# Fitting a Minibinder to TonB

The binder covers a patch of *Lysobacter* energy transducer TonB made of an exposed strand edge, the neighbouring sheet face and a hydrophobic hollow bordered by prolines. Charged residues dot its rim. All complexes here are computer models, and the binding outcomes are predictions drawn from them, not measurements.

Target sequence: MDLSRIRIVFAAGFAVSLLAACQQQPPPPPRVPSTELLAVDTPPPGYPEEVACDNIGGQVVLAMTVGVDGKPSSVEVFRSSGNAALDKAAEEGVRNWTFKPATRGGQAQPSRLQVPVNFNPPQERPQRCYMLDEQRRRGG

Starting design, 67 residues: QLPDSKYPWIYLDGDSRKVRFPFLWFDNGRPTLEFVDVDLPADATPEEIERAYRAAFERRRAERAAQ

Here is the predicted structure of the unmutated complex.
């Protein structure tokens, strides 16, 4: 009678552990794929001629929000160049930019991005700069 | 203050995933749109997100200047 009680030990706990290992499923496939912001027409801002002629350059960093329509909805100077005319040229130069908006689950999303704009004076001075020099000498 | 909805990849509902910050560079007058991924805590405040954005930009700017 005592021998029949000892020998029925089932590893039910071990079988549960093996089943837990078999429960590791791959993640479900993604929903509608998200798409990233794309620049469509984003020409560099124009360099103010009088500042370029004075050999004044620098970097303006803009922070902008692109709306769901792919157009700038706000523009701020994130980091000034130290020159107000350069900062203004950068801000105004980006207002007509166009983007393809980012999407999440097929829905257009606004995007915030930073835009460093470099203003590097030309190596060869434009002819108009010499005319500006002459005007300044006569007038002032 | 930046609204979180202005960043297409920010998940602030308890997901601590990478946040993707876009930067638009000009290389010889040609625009290049770059994405930089930054890890953020799930409870990051708008101010902490803006600070991470600034730090990511300055790091990337320094890296590009060293190239």
């Amino acid at each position: 009678m005592d021998l029949s009680r000892i020998r029925i030990v089932f590893a039910a706990g071990f079988a549960v552990s093996l089943l837990a290992a078999c429960q590791q499923q791959p993640p479900p496939p993604p929903r509608v794929p998200s798409t990233e912001l794309l620049a469509v027409d984003t020409p560099p801002p124009g360099y103010p001629e009088e500042v370029a002629c004075d050999n004044i350059g620098g970097q303006v960093v803009l922070a902008m929000t692109v709306g769901v329509d792919g157009k700038p909805s706000s523009v701020e100077v994130f980091r000034s160049s130290g020159n107000a005319a350069l900062d203004k040229a950068a801000e105004e130069g980006v207002r007509n930019w166009t983007f393809k908006p980012a999407t999440r689950g097929g829905q257009a999303q606004p995007s915030r991005l930073q835009v460093p704009v470099n203003f590097n004076p030309p190596q060869e001075r434009p002819q108009r700069c010499y005319m500006l020099d002459e005007q300044r000498r006569r007038g002032g | 203050q930046l609204p979180d909805s202005k960043y297409p990849w920010i998940y602030l509902d308890g997901d601590s995933r990478k946040v993707r910050f876009p930067f638009l560079w000009f290389d010889n007058g040609r625009p290049t749109l770059e994405f930089v991924d930054v890890d953020l805590p799930a409870d990051a405040t708008p101010e902490e997100i803006e600070r991470a954005y600034r730090a990511a930009f300055e790091r990337r700017r320094a890296e590009r200047a060293a190239q």

The binder's first strand pairs with the backbone of TonB's Q114 through P22 and L24. Its second strand covers TonB's E36 to L38, and its helix lies across the sheet. The starting sequence is our first working design, and every swap is in the binder.

## Trial 1: P8S, F26L, F57Y

Q: Loop residue P8 grazes TonB's P110 and S111. Strand residue F26 rests on TonB's P43 to P45 and W97, and helix residue F57 on its V61, Q114 and P116. Do these swaps raise, lower or preserve predicted binding?

A: They lower it sharply. No reliable pose emerges, so we cannot single out a swap, though disturbing two hydrophobic contacts is a plausible cause.

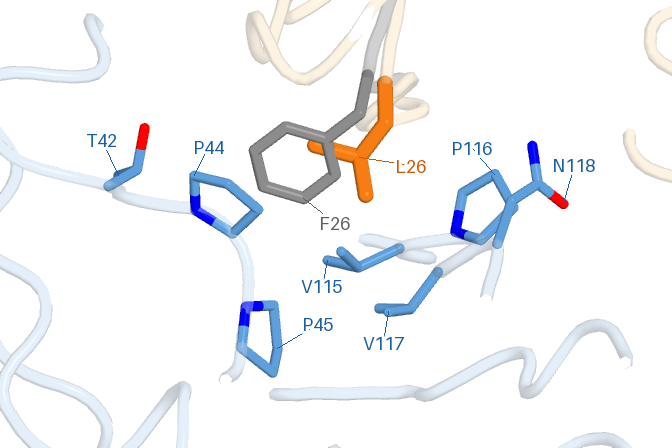
F26L overlaid on the earlier pose near TonB's P44 and P45, with the old side chain gray, the new orange and target residues blue. Only one of the repeated predictions is pictured each time, with dashes for its possible hydrogen bonds; the description keeps to bonds found in a majority of the models.

## Trial 2: P8S, F57I, E58R

Q: P8 and F57 sit as before, and helix residue E58 forms a salt bridge with TonB's R79. Do these swaps leave predicted affinity intact?

A: No, it drops steeply, with no dependable pose. Arginine may repel R79, and isoleucine may cover less of the sheet than a ring.

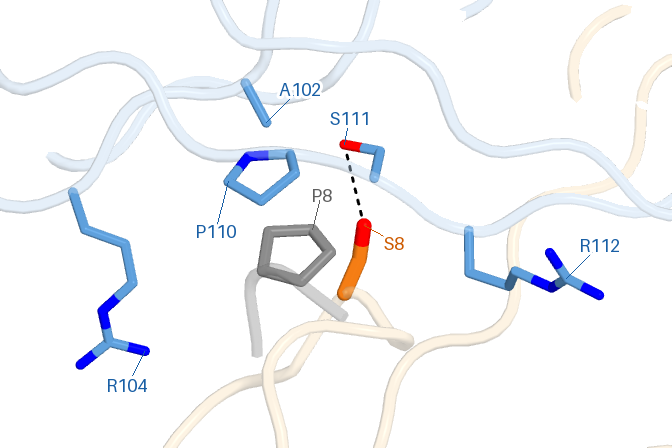
P8S near TonB's P110, S111 and R112.

## Trial 3: K6F, P8L, W9V

Q: In the binder's opening loop, K6 brushes TonB's R112, P8 grazes its P110 and S111, and W9 has no lasting partner. Relative to the working design, would these swaps be expected to raise or lower binding?

A: Lower it, most likely, and by a lot. The pose becomes uncertain, which such light contacts do not explain.

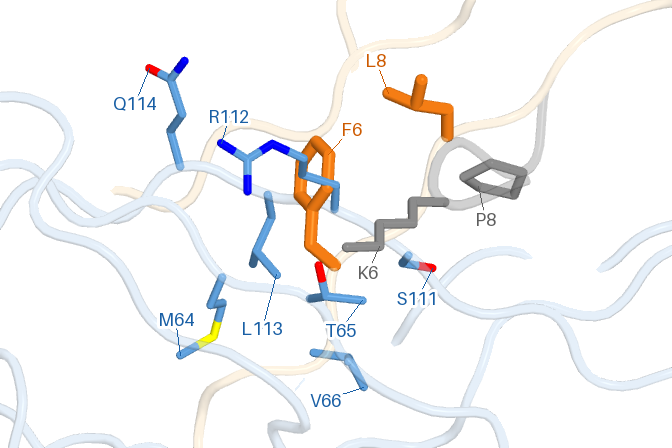
K6F and P8L overlaid on the earlier pose, near TonB's S111 and R112.

## Trial 4: S5D, I10D, Y53F

Q: Loop residues S5 and I10 make no stable contact. Helix residue Y53 lies against TonB's L113 and Q114 and hydrogen-bonds to their backbone. Is predicted binding raised, lowered or preserved?

A: Raised, and all three swaps enter the working design. F53 sits against TonB's R112 to Q114, while D5 and D10 skim its P110 and R104, respectively. The binder's E50 gains a salt bridge to R112, and P8 meets TonB's Q109. Losing the hydroxyl may let the ring settle better, but its contribution is not isolated.

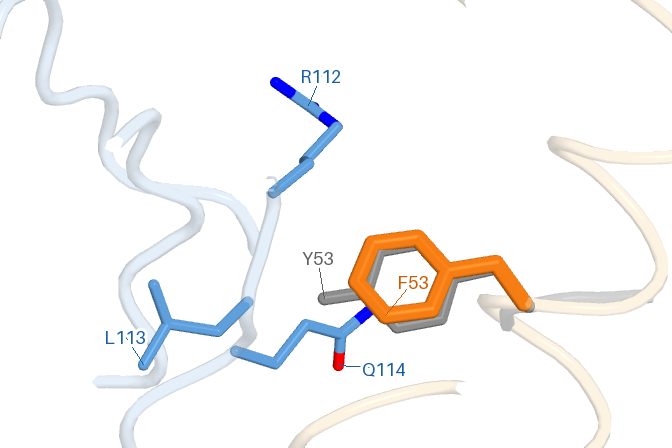
Y53F beside TonB's R112, L113 and Q114.

## Trial 5: F23L, F26Y, E58G

Q: Strand residue F23 touches TonB's Q114, F26 occupies the proline hollow, and E58 pairs with TonB's R79. Does modelled affinity survive these swaps intact?

A: No, it falls heavily. L23 reaches TonB's P116 and Y26 hydrogen-bonds to its T42, P116 and N118, but G58 loses the salt bridge and the binder's K6 releases TonB's R112. Those losses, plus glycine's tendency to loosen helices, may outweigh the new bonds.

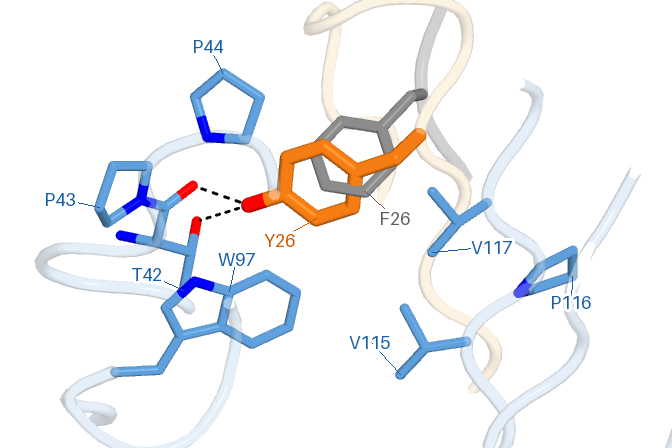
F26Y among TonB's T42, P43, P44 and W97.

## Trial 6: F53L

Q: F53 lies along TonB's R112 to Q114. Would leucine be expected to raise or lower binding?

A: Lower it, most likely. L53 holds no lasting contact, and the binder's F21 takes over those partners. This lone swap suggests that leucine lacks the reach and flat face the site favors.

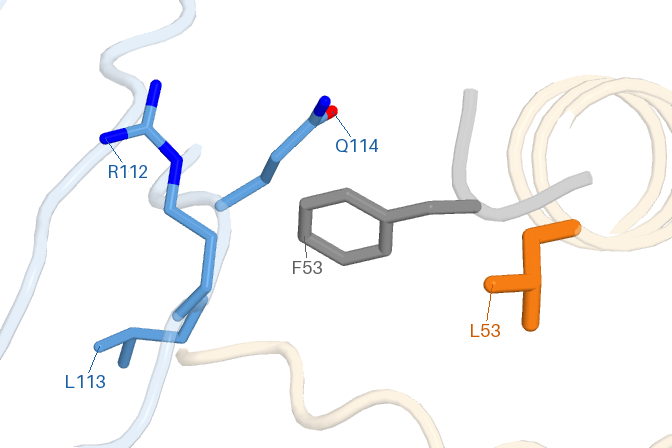
F53L beside TonB's R112, L113 and Q114.

## Trial 7: D4P, R61Q

Q: Loop residue D4 has no regular partner, and helix residue R61 sits near TonB's R79, also positive. Do these swaps raise, lower or preserve computed binding?

A: They raise it, and both are kept. Q61 hydrogen-bonds to TonB's Q59, P4 grazes its P110, and the binder's P8 and W9 settle onto its P110 to R112. Relief of charge repulsion and a stiffer loop could each contribute.

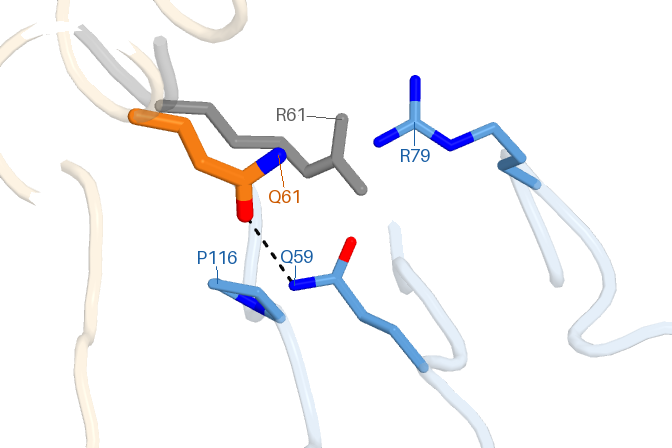
R61Q near TonB's Q59, R79 and P116.

## Trial 8: L24V, F53K, F57Y

Q: Strand residue L24 nestles among TonB's T42, W97, F99 and V115, while F53 and F57 flank its Q114. Is predicted affinity left intact?

A: No, it plunges, and no trustworthy pose remains. Valine is shorter, lysine charged and tyrosine more polar, so any of them could spoil the hydrophobic packing.

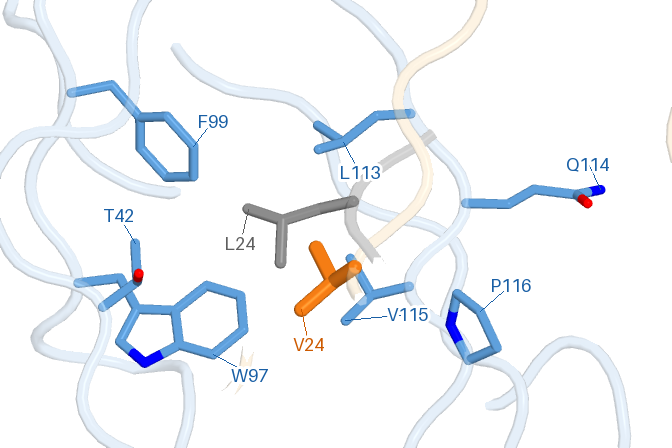
L24V among TonB's T42, W97, F99 and V115.

## Trial 9: K6M, Q61M

Q: K6 currently has no stable contact, and Q61 hydrogen-bonds to TonB's Q59. Should we expect two methionines to raise or lower binding?

A: Lower it, most likely. M6 brushes TonB's P110 and S111, which the binder's P8 no longer rests against, and M61 leans on TonB's P116. The lost hydrogen bond or the rearranged loop may be responsible.

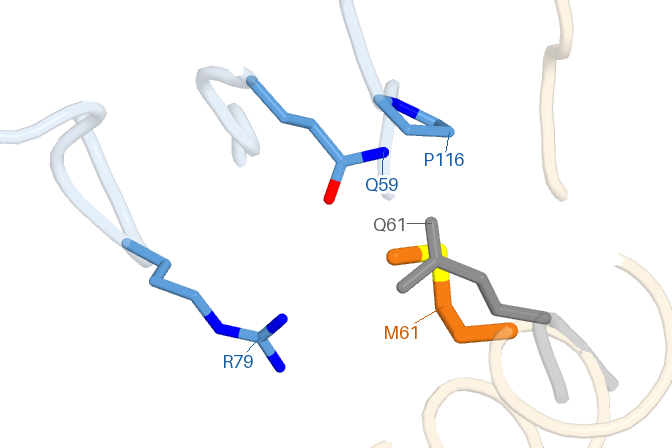
Q61M near TonB's Q59, R79 and P116.

## Trial 10: L12F, F57N, E58Q

Q: Loop residue L12 has no lasting partner, F57 covers TonB's V61, Q114 and P116, and E58 pairs with its R79. Does predicted binding rise, fall or hold?

A: It falls a long way. N57 hydrogen-bonds to Q114, while F12 and Q58 hold nothing steadily. The binder's D10 also loses a salt bridge it had formed with TonB's R104. A small polar side chain probably cannot repay the lost packing and charge pairing.

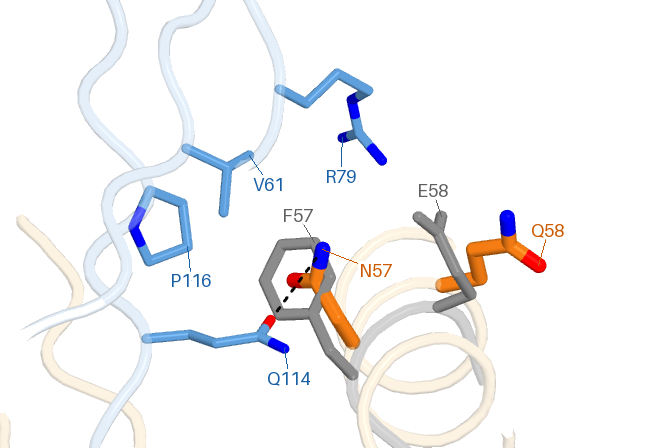
F57N and E58Q near TonB's V61, R79, Q114 and P116.

## Trial 11: Y7I

Q: Loop residue Y7 lightly touches TonB's R112. Does isoleucine leave predicted affinity unchanged?

A: No, it actually increases, and Y7I joins the working design. I7 rests against R112, the binder's L2 backbone hydrogen-bonds to TonB's E76, and E50 meets TonB's F78. A compact, branched side chain may seat the loop better than a ring.

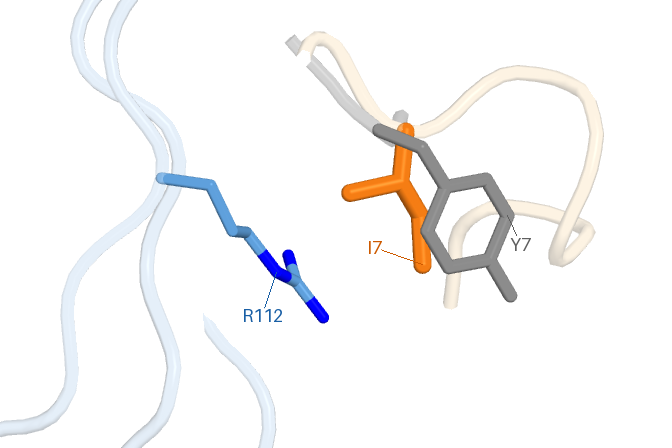
Y7I beside TonB's R112.

## Trial 12: I7F, D10I, N28K

Q: I7 touches TonB's R112, D10 forms a salt bridge with its R104 near E36, and loop residue N28 has no regular partner. Would these swaps be expected to raise or lower binding?

A: Lower it, most likely, and greatly. F7 still meets R112, but I10 and K28 make no stable contact, and the binder's tip releases TonB's E76. Losing both that attachment and the R104 bridge is a plausible cause.

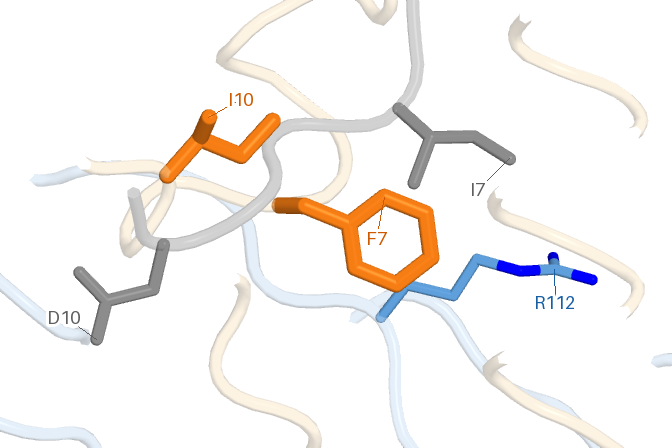
D10I and I7F with TonB's R112, the earlier binder overlaid on the new pose.

## Trial 13: L2M, F53I

Q: In the opening loop, L2's backbone bonds to TonB's E76. F53 now contacts TonB's F78 as well as R112 to Q114. Do the swaps raise, lower or preserve modelled binding?

A: They lower it. The pose shifts, neither new residue keeps a partner, and the binder's F21 again moves in. The resemblance to F53L points to the missing ring, although L2M may contribute.

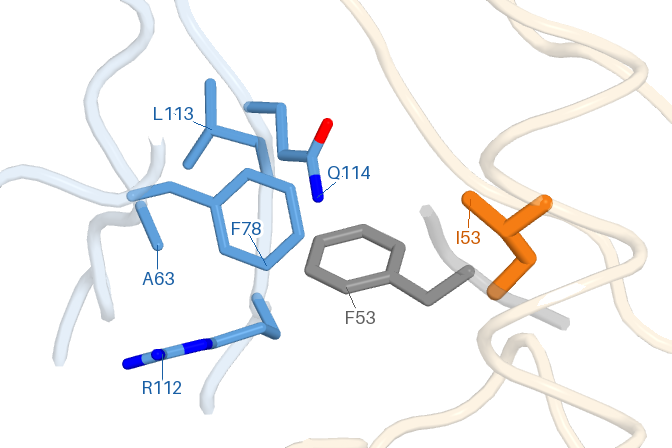
F53I near TonB's F78, R112, L113 and Q114.

## Trial 14: Q1R

Q: Q1, at the binder's tip, lies against TonB's E76. Does arginine leave computed affinity intact?

A: No, it drops sharply. Despite their opposite charges, R1 does not pair with E76. L2's hydrogen bond also goes, as do P8's contact with TonB's T65 and P22's with its L37. The swap seems to unseat the loop.

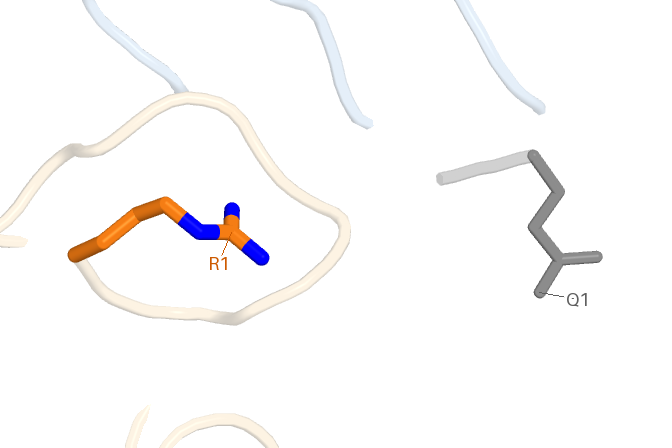
Q1R, with the earlier binder overlaid on the new pose and no target residue near enough to draw.

## Trial 15: W9V, Q61L

Q: W9 rests on TonB's R112, and Q61 bonds to its Q59. Relative to the working design, should we expect higher or lower binding?

A: Much lower, most likely. V9 loses R112, and L61 only skims TonB's Q59 and R79. Valine probably cannot cover an arginine as tryptophan does, and leucine's side chain cannot hydrogen-bond.

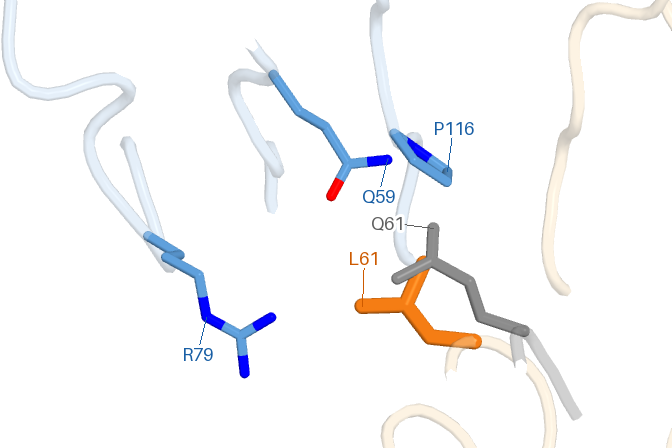
Q61L near TonB's Q59, R79 and P116.

## Trial 16: D10I, F26W, Q61A

Q: D10 pairs with TonB's R104, F26 fills the proline hollow, and Q61 bonds to TonB's Q59. Is predicted binding raised, lowered or preserved?

A: Lowered, by a wide margin. W26 gains hydrogen bonds to TonB's T42, P116 and N118, but I10 merely grazes its A102, R104 and S111, and A61 loses its partner. The surrendered polar contacts may matter more than the new ones, or the larger ring may fit less well.

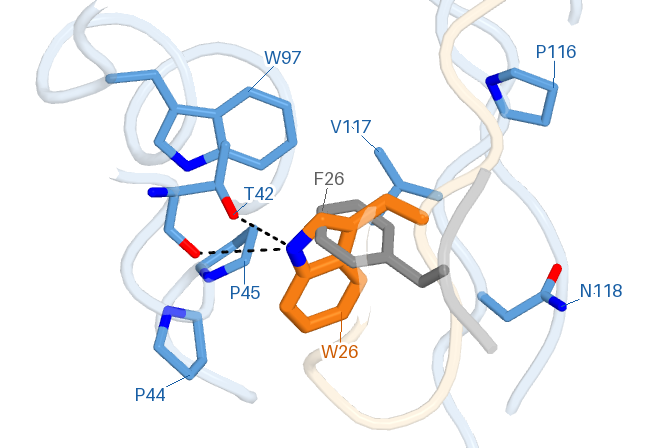
F26W among TonB's T42, P44, P45 and W97.

## What TonB wants from a binder

The best design comes from trial 11. It carries D4P, S5D, Y7I, I10D, Y53F and R61Q, and is predicted to bind far better than the start, with a confidently modelled interface.

Final sequence: QLPPDKIPWDYLDGDSRKVRFPFLWFDNGRPTLEFVDVDLPADATPEEIERAFRAAFERRQAERAAQ

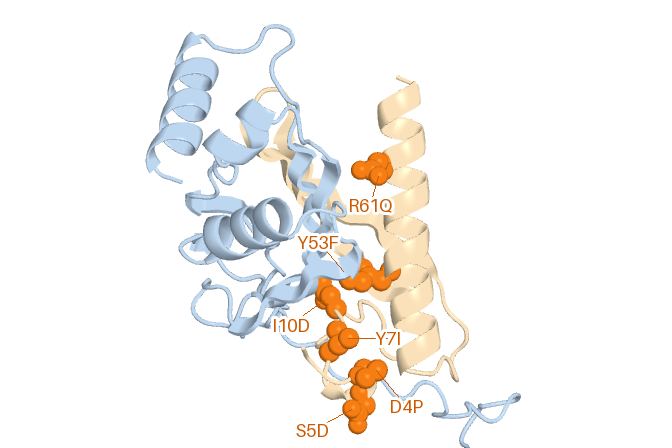
The final complex, with TonB pale blue, the binder pale orange and side chains that differ from the start as orange spheres.

The predictions favor a strand paired with TonB's Q114, placing binder L24 against TonB's W97, F99 and V115, and F26 in the proline hollow. On the helix, they favor phenylalanines at 53 and 57. The evidence is most direct at 53, since 24, 26 and 57 change only alongside other positions.

Around the rim, they favor matched polar partners: binder D10, R20 and E58 opposite TonB's R104, E36 and R79, and a neutral glutamine at 61 for TonB's Q59. In the opening loop, they favor Q1 beside TonB's E76, with I7 and W9 against its R112.

They argue against aliphatic or charged residues at 53, arginine at 1, and trading polar rim contacts for hydrophobic side chains. New hydrogen bonds do not ensure better predicted binding when packing or salt bridges are lost along the way.